# Antibody Fv variants against a bacterial cysteine-rich CPCC domain-containing protein

Target sequence: MRKLFRKNNTKLRCPCCNYKTLKEFGNYDICPVCFWEDDGVVDLDIISGPNHISLRQAQRNFMMFGGCDEHALSFVRKPKANEY

Starting Fv, numbered sequentially along each chain: VH: EVQLVESGPALVKPTQTLTLTCSFSGFSLDDPGVSLSWIRQPPGKALEWLALIGTMIGDDYITYSSSLKTRLTISKDTSKSQVVLTMTNMDPVDTATYYCARKGRNEYFYYFGLDLWGRGTLVTVSS VL: QPVLTQPPSASGTPGQRVTISCSGSSSNIGRYSVSWYQQVPGTAPKLLIYGNDERPSGVPDRFSGSKSATSASLAISGLQSEDEADYYCAAVDLSDEITLVFGGGTKLTVL

Predicted complex (target, then binder):
């Protein structure tokens, strides 16, 4: 990294899948890798309004079958190299 | 090189607690999508998945076999690159080869697949 | 009893195509992808197929997988003597909590 970067970061890690897919945190952006809608909830056990499940359950779902819930499986994609 | 090595007692008496250790090298449990599972296989019988541990933001992710969950505890020690399985109240029917296996990243992250296995360790439960 | 049902045995001669079935339910194969494992006697299992039909690097393309409804199939074309092994299917299962389940295994004999 030889150039000065702008303070505005390009991607942040999704709290569900841990891939660098979010432009900013808490702005209701949908992670393309796991389909979690980022409502700014970080407490693992609070039921997320837009997702209707807790972050803990979504993390479990992602680890086991690759999406925040089963509905997500119709929409998710593999992470890109720069999302790792 | 990437390796998994199981260790533990070869012989356990009925009612005793079994403690198995999986020592791993060449990868990190903190990598996205990586997890370790324990699987057992009684002699001449089918594979049976026991437990999984992975690292997630906020907490470790752990899940157990439904039929055995009251007897199992899985944990990790990242400073030693080890995962430990404890199984209580051993019985002769628990005689099996116990395997540690990895779910790797990238190639398998959408789909559950155990891409790396240890050679297994035989545990005999007998009085 | 295993949650996923496989035939206990299968056989073929060199060069033939052999299939091994794996029957599950709506709580596993009907919802989630299938993986297949090869176990040569005296060795640990090896991942053969994941994601129903994907091959990891190093697995020959004569191994293929498929899934329809709640059942899956492993096909081995151009059968070779080295394919003599036990074959297991596996899938995520959500009948209670989310877990992994294996099939009962199929012993493939190459005649």

All structures and outcomes here come from comparing computer predictions, not from measurements.

## Mutant 1

Heavy G33, in CDR-H1, only grazes target M63. What does G33Y do?

Result: The mutant is predicted to bind better and becomes the current lead. The tyrosine hydrogen-bonds to the backbone of target C16 and packs against C16, C17, Q59, F62 and M63, probably filling space that glycine leaves empty. Elsewhere, light E54 gains a salt bridge to target K78, while heavy I57 loses its backbone hydrogen bond to target Q59.

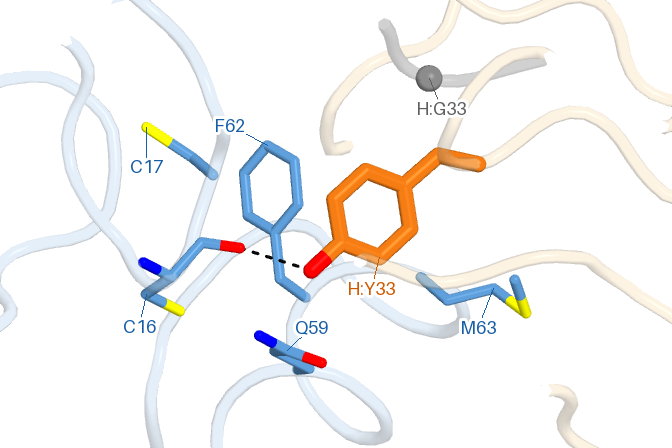
Heavy G33Y (old side chain gray, new orange) beside target C16, C17, Q59, F62 and M63 (blue). In every panel, a dashed line is a polar contact in that particular model; some don't hold up in repeat predictions, and the text doesn't count them.

## Mutant 2

Heavy M56, in CDR-H2, lies against target helix residues Q59, R60 and M63. How does M56F compare?

Result: It scores far below the current lead, and no reliable pose emerges. A rigid ring may not fit where the slimmer methionine does.

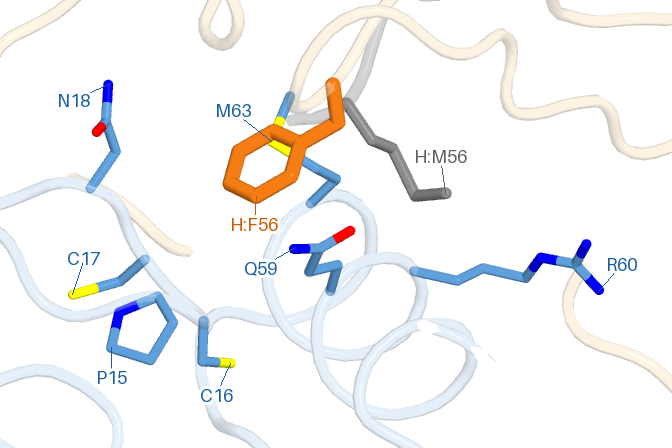
Heavy M56F with target Q59, R60, M63 and the P15 to N18 loop.

## Mutant 3

Heavy Y33 bridges the target's C16 loop and the helix bearing F62. What follows from Y33M?

Result: Predicted binding is much worse, with no dependable placement of the antibody. Methionine is hydrophobic but lacks both the ring and the hydroxyl, so hydrophobicity alone appears insufficient.

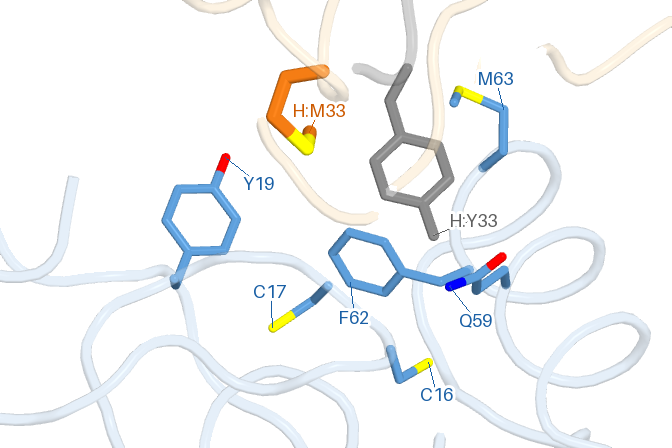
Heavy Y33M with target C16, C17, Y19, Q59, F62 and M63.

## Mutant 4

Heavy L52 touches target M64, heavy Y61 covers target R60, M63 and M64, and heavy R105 sits near the like-charged target R13. What is the net effect of heavy L52G/Y61F/R105M?

Result: The modelled interface deteriorates. Heavy F61 keeps the tyrosine's partners, but G52 and M105 make no lasting contact, and heavy Y33 loses its hydrogen bond. Lost packing may outweigh any relief of repulsion, though the substitutions cannot be judged separately.

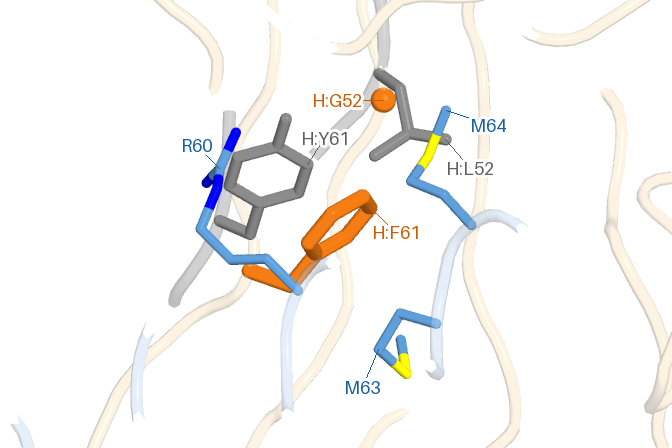
Heavy Y61F and L52G with target R60, M63 and M64.

## Mutant 5

Heavy Y33 bonds to target C16, heavy I57 rests on target N18, and heavy Y111 has no stable partner. How does heavy Y33E/I57L/Y111E fare?

Result: The combination is predicted to be severely damaging, and its pose is uncertain. A charge among the largely nonpolar neighbours of heavy position 33 is a plausible cause, but the other substitutions may contribute.

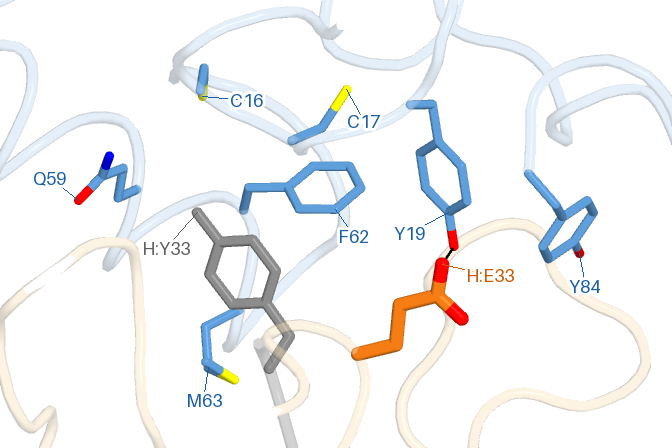
Heavy Y33E with target C16, C17, Y19, F62 and M63.

## Mutant 6

Starting again from heavy Y33 between target loop and helix, and heavy I57 on target N18, what does heavy Y33L/I57L do?

Result: This mutant is predicted to bind far more weakly and yields no trustworthy pose. Like methionine, leucine probably cannot stand in for the tyrosine, although I57L is not tested alone.

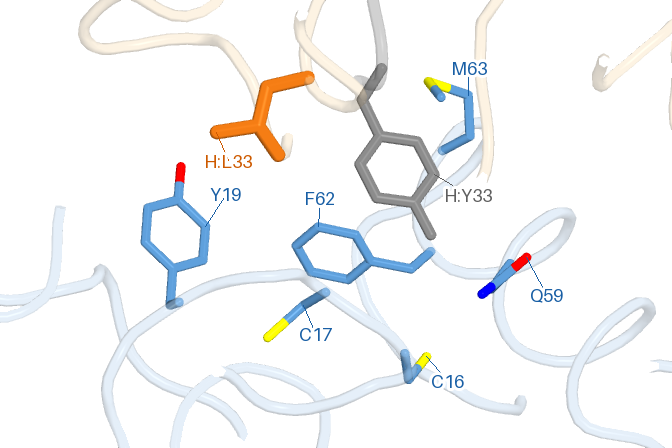
Heavy Y33L with target C16, C17, Y19, F62 and M63.

## Mutant 7

Heavy Y33 and I57 meet target C16 and N18 respectively, while heavy Y110, in CDR-H3, packs against target K78. What about heavy Y33F/I57V/Y110R?

Result: It scores below the current lead. Heavy F33 touches target C17, Y19 and F62 but cannot make the tyrosine's hydrogen bond, one possible cost. Heavy V57 keeps target N18 and adds a backbone bond to Q59, while heavy R110 reaches target G66, V76 and the L73 backbone.

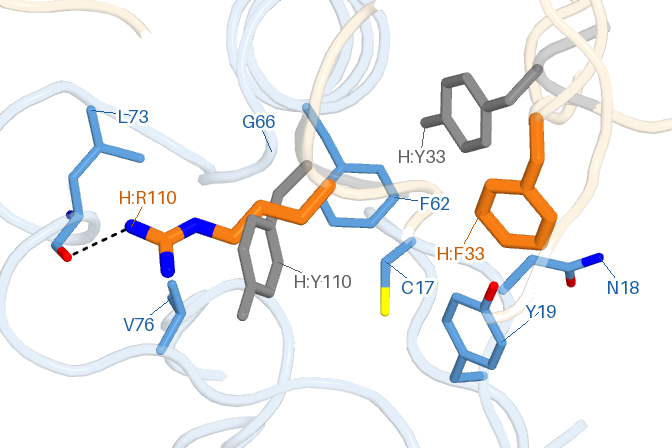
Heavy Y33F and Y110R with target C17, Y19, F62, G66, L73 and V76.

## Mutant 8

In CDR-H2, heavy T55 brushes target M63 and heavy D59 forms a salt bridge with target R56. Does heavy T55S/D59E change anything?

Result: The pair is predicted to be tolerated, with about the same standing as the current lead, which stays. Serine remains marginal and glutamate keeps the salt bridge, so either acid seems to serve.

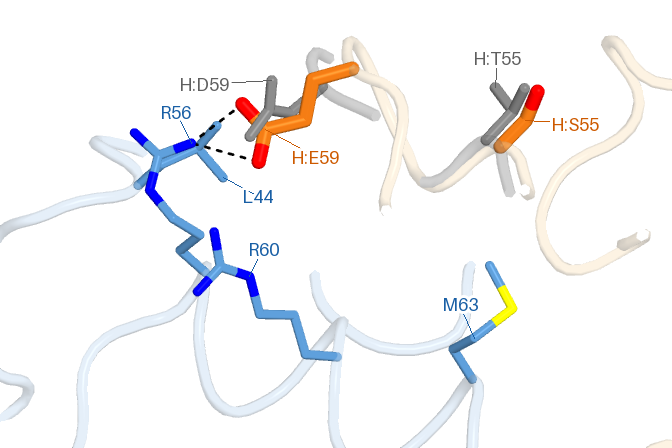
Heavy D59E and T55S with target R56, R60 and M63.

## Mutant 9

Heavy Y33 bonds to target C16, heavy T55 skims target M63, and heavy F109 lies on target R77, K78 and P79. What happens with heavy Y33I/T55A/F109H?

Result: The modelled interface deteriorates sharply. Heavy I33 touches only target Y19, and A55 stays peripheral. Heavy H109 retains target K78 and P79 and hydrogen-bonds to Y84. Losing the tyrosine is the likeliest cause, given mutant 3.

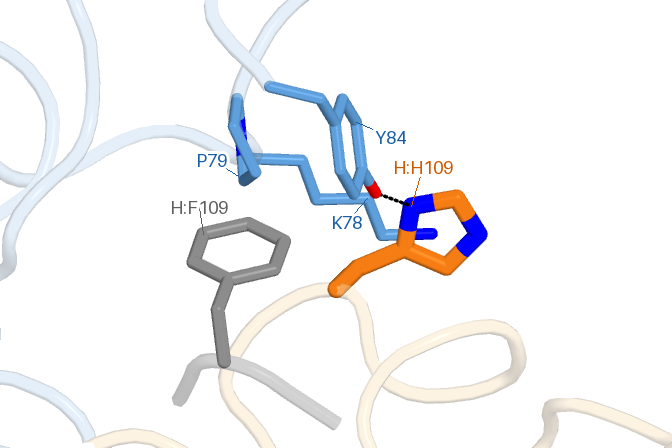
Heavy F109H with target K78, P79 and Y84, the old binder laid onto the new pose.

## Mutant 10

Heavy D59 pairs with target R56, and light L94, in CDR-L3, hardly reaches target E70. What comes of heavy D59E with light L94N?

Result: Tighter binding is predicted, and this becomes the current lead. Heavy E59 keeps the salt bridge and also packs on target R56, while light N94 hydrogen-bonds to target E70. An amide should suit that carboxylate better than leucine does. Mutant 8 also points toward L94N, without isolating it.

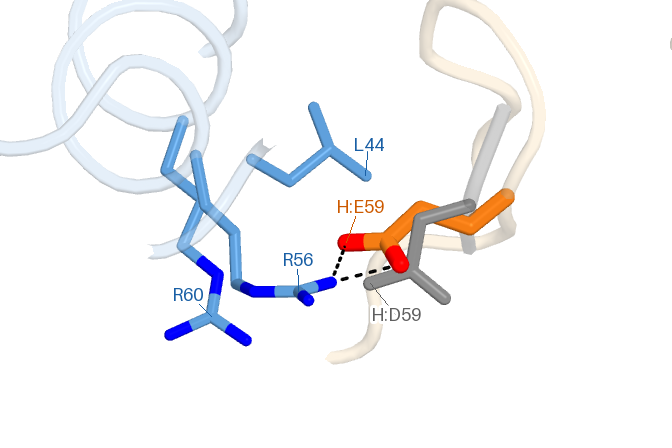
Heavy D59E with target L44, R56 and R60.

## Mutant 11

Heavy M56 now contacts target Q59 and R60. How does M56L compare?

Result: It scores level with the current lead and is not kept. Leucine holds both contacts and adds target M63, while heavy Y33 loses its packing on target C16. The site seems to accept aliphatic side chains more readily than phenylalanine.

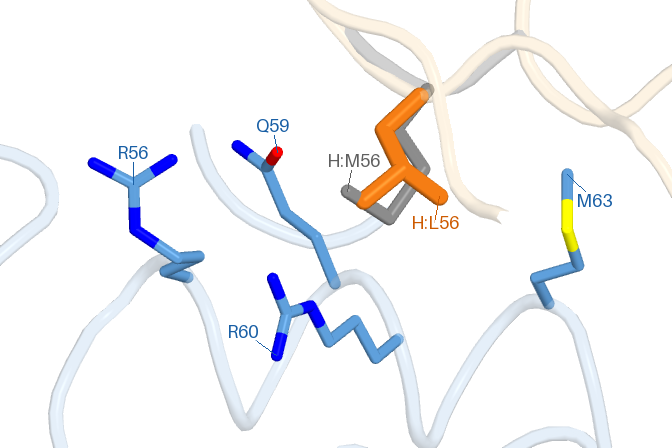
Heavy M56L with target R56, Q59, R60 and M63.

## Mutant 12

Heavy G58, in CDR-H2, has no consistent contact with the target. What does G58N do?

Result: Predicted binding is essentially unchanged, so the current lead stands. The asparagine packs against target L44 and hydrogen-bonds to Q59. Why these additions bring no gain is unclear.

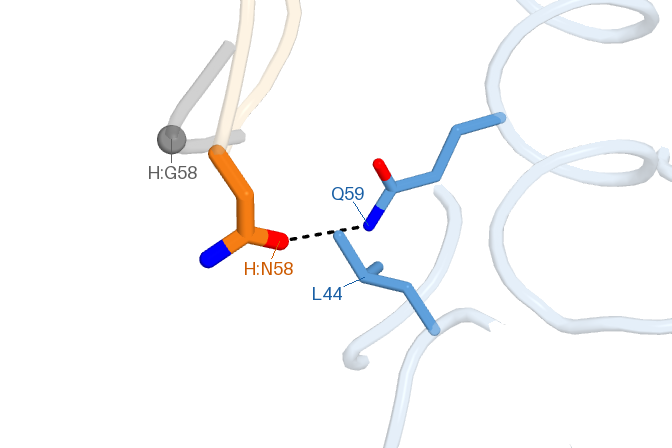
Heavy G58N with target L44 and Q59.

## Mutant 13

Heavy Y33 bonds to the target C16 backbone, and heavy G54 makes only glancing contact with target M63. How does heavy Y33F/G54L fare?

Result: It is predicted to bind worse. Heavy L54 packs on target M63, and heavy F33 meets target C17, N18, Q59 and M63 without the hydrogen bond. Both Y33F mutants fall short, suggesting that the hydroxyl matters, though each carries other substitutions.

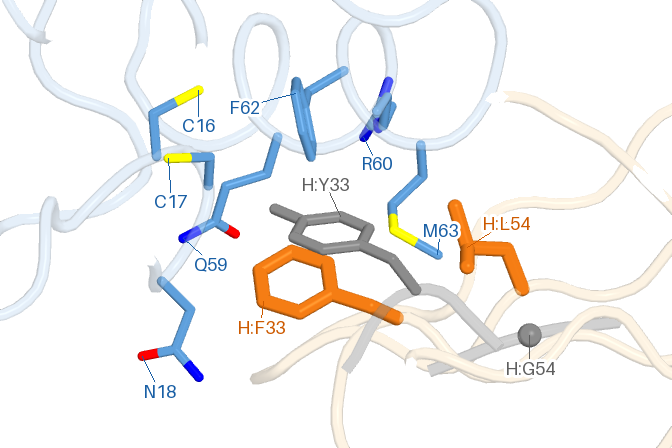
Heavy Y33F and G54L with target C16, C17, N18, Q59 and M63.

## Mutant 14

Heavy E59 pairs with target R56, heavy E107 grazes target Y84, and light V92 touches target M64. What follows from heavy E59D/E107P with light V92L?

Result: This mutant scores far below the current lead. Heavy P107 makes a backbone hydrogen bond to target Y84 and light L92 adds target F65, but the salt bridge disappears and heavy Y33 switches its bond from target C16 to C17. Aspartate makes that salt bridge in earlier leads, so the proline or the larger leucine may be disturbing the fit.

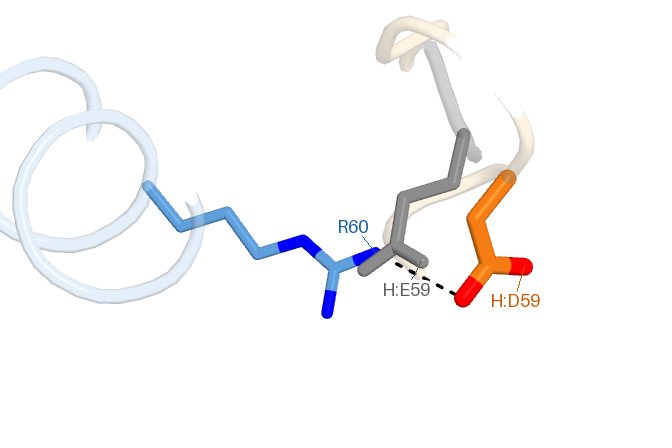
Heavy E59D with target R60, the old binder laid onto the new pose.

## Mutant 15

Heavy M56 rests on target Q59 and R60. In CDR-L1, light R31 forms a salt bridge with target E70, while light Y32 hydrogen-bonds to E70 and packs against it, F65 and L73. What does heavy M56L with light R31K/Y32F do?

Result: The modelled interface improves, making this the current lead. Heavy L56 adds target M63, light K31 preserves the salt bridge, and light F32 keeps the packing without the hydrogen bond. Since M56L alone is neutral, the light-chain pair probably contributes, but the contacts do not show how.

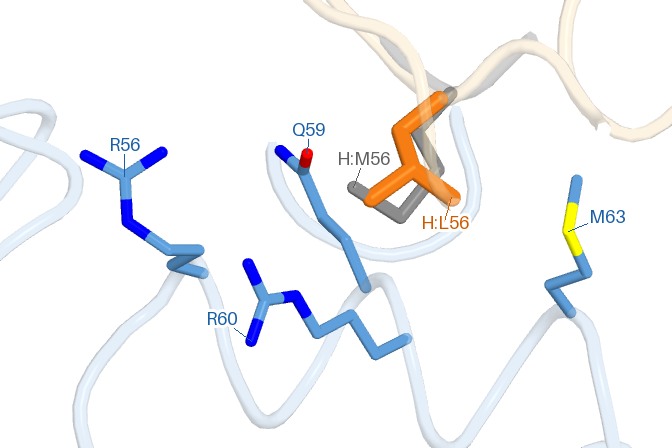
Heavy M56L with target R56, Q59, R60 and M63.

## Mutant 16

Heavy S35 touches target M63, heavy I57 target N18 and Q59, and heavy F112 target M64. What is the effect of heavy S35L/I57A/F112D?

Result: Much weaker binding is predicted. Heavy L35 still meets target M63, but A57 scarcely reaches target Q59 and D112 has no steady partner. The pose moves, and heavy Y33 loses its hydrogen bond. Trading a ring for a charge beside target M64 is one likely contributor.

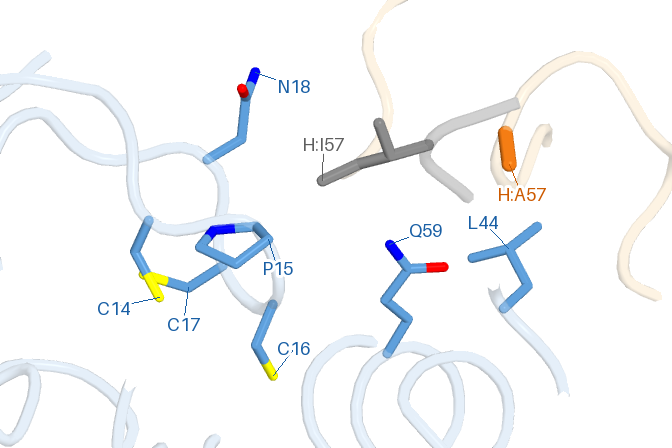
Heavy I57A with target C16, C17, N18, L44 and Q59.

## What the predictions favor

Mutant 15 is the best design, scoring far above the start with a confidently modelled interface. It carries heavy G33Y/M56L/D59E and light R31K/Y32F/L94N.

Final sequence: VH: EVQLVESGPALVKPTQTLTLTCSFSGFSLDDPYVSLSWIRQPPGKALEWLALIGTLIGEDYITYSSSLKTRLTISKDTSKSQVVLTMTNMDPVDTATYYCARKGRNEYFYYFGLDLWGRGTLVTVSS VL: QPVLTQPPSASGTPGQRVTISCSGSSSNIGKFSVSWYQQVPGTAPKLLIYGNDERPSGVPDRFSGSKSATSASLAISGLQSEDEADYYCAAVDNSDEITLVFGGGTKLTVL

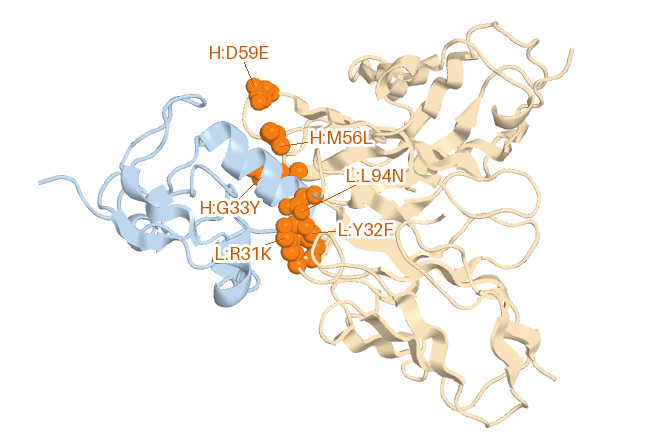
The final complex, with the target pale blue, the binder pale orange and side chains that differ from the start as orange spheres.

The predictions most clearly favor tyrosine at heavy 33, bonding to the target C16 backbone while packing against C17, Q59, F62 and M63. Every mutant that replaces it scores lower.

They also favor a hydrophobic cover over target M63 and M64, supplied by heavy L52, Y61 and F112, light V92 and I98, and leucine or methionine at heavy 56. Aromatic heavy F109 and Y110 cover target Y19, F62 and V76 to P79, and light F32 covers target F65 and L73, though these roles are not tested singly.

The target's charges are met by complementary partners: an acid at heavy 59 for R56, light E54 for K78, and a basic residue at light 31 plus light N94 for E70.

The models argue against phenylalanine at heavy 56 and, less certainly, against shrinking or charging the side chains around target M64. Extra contacts are not enough in themselves, as heavy G58N shows.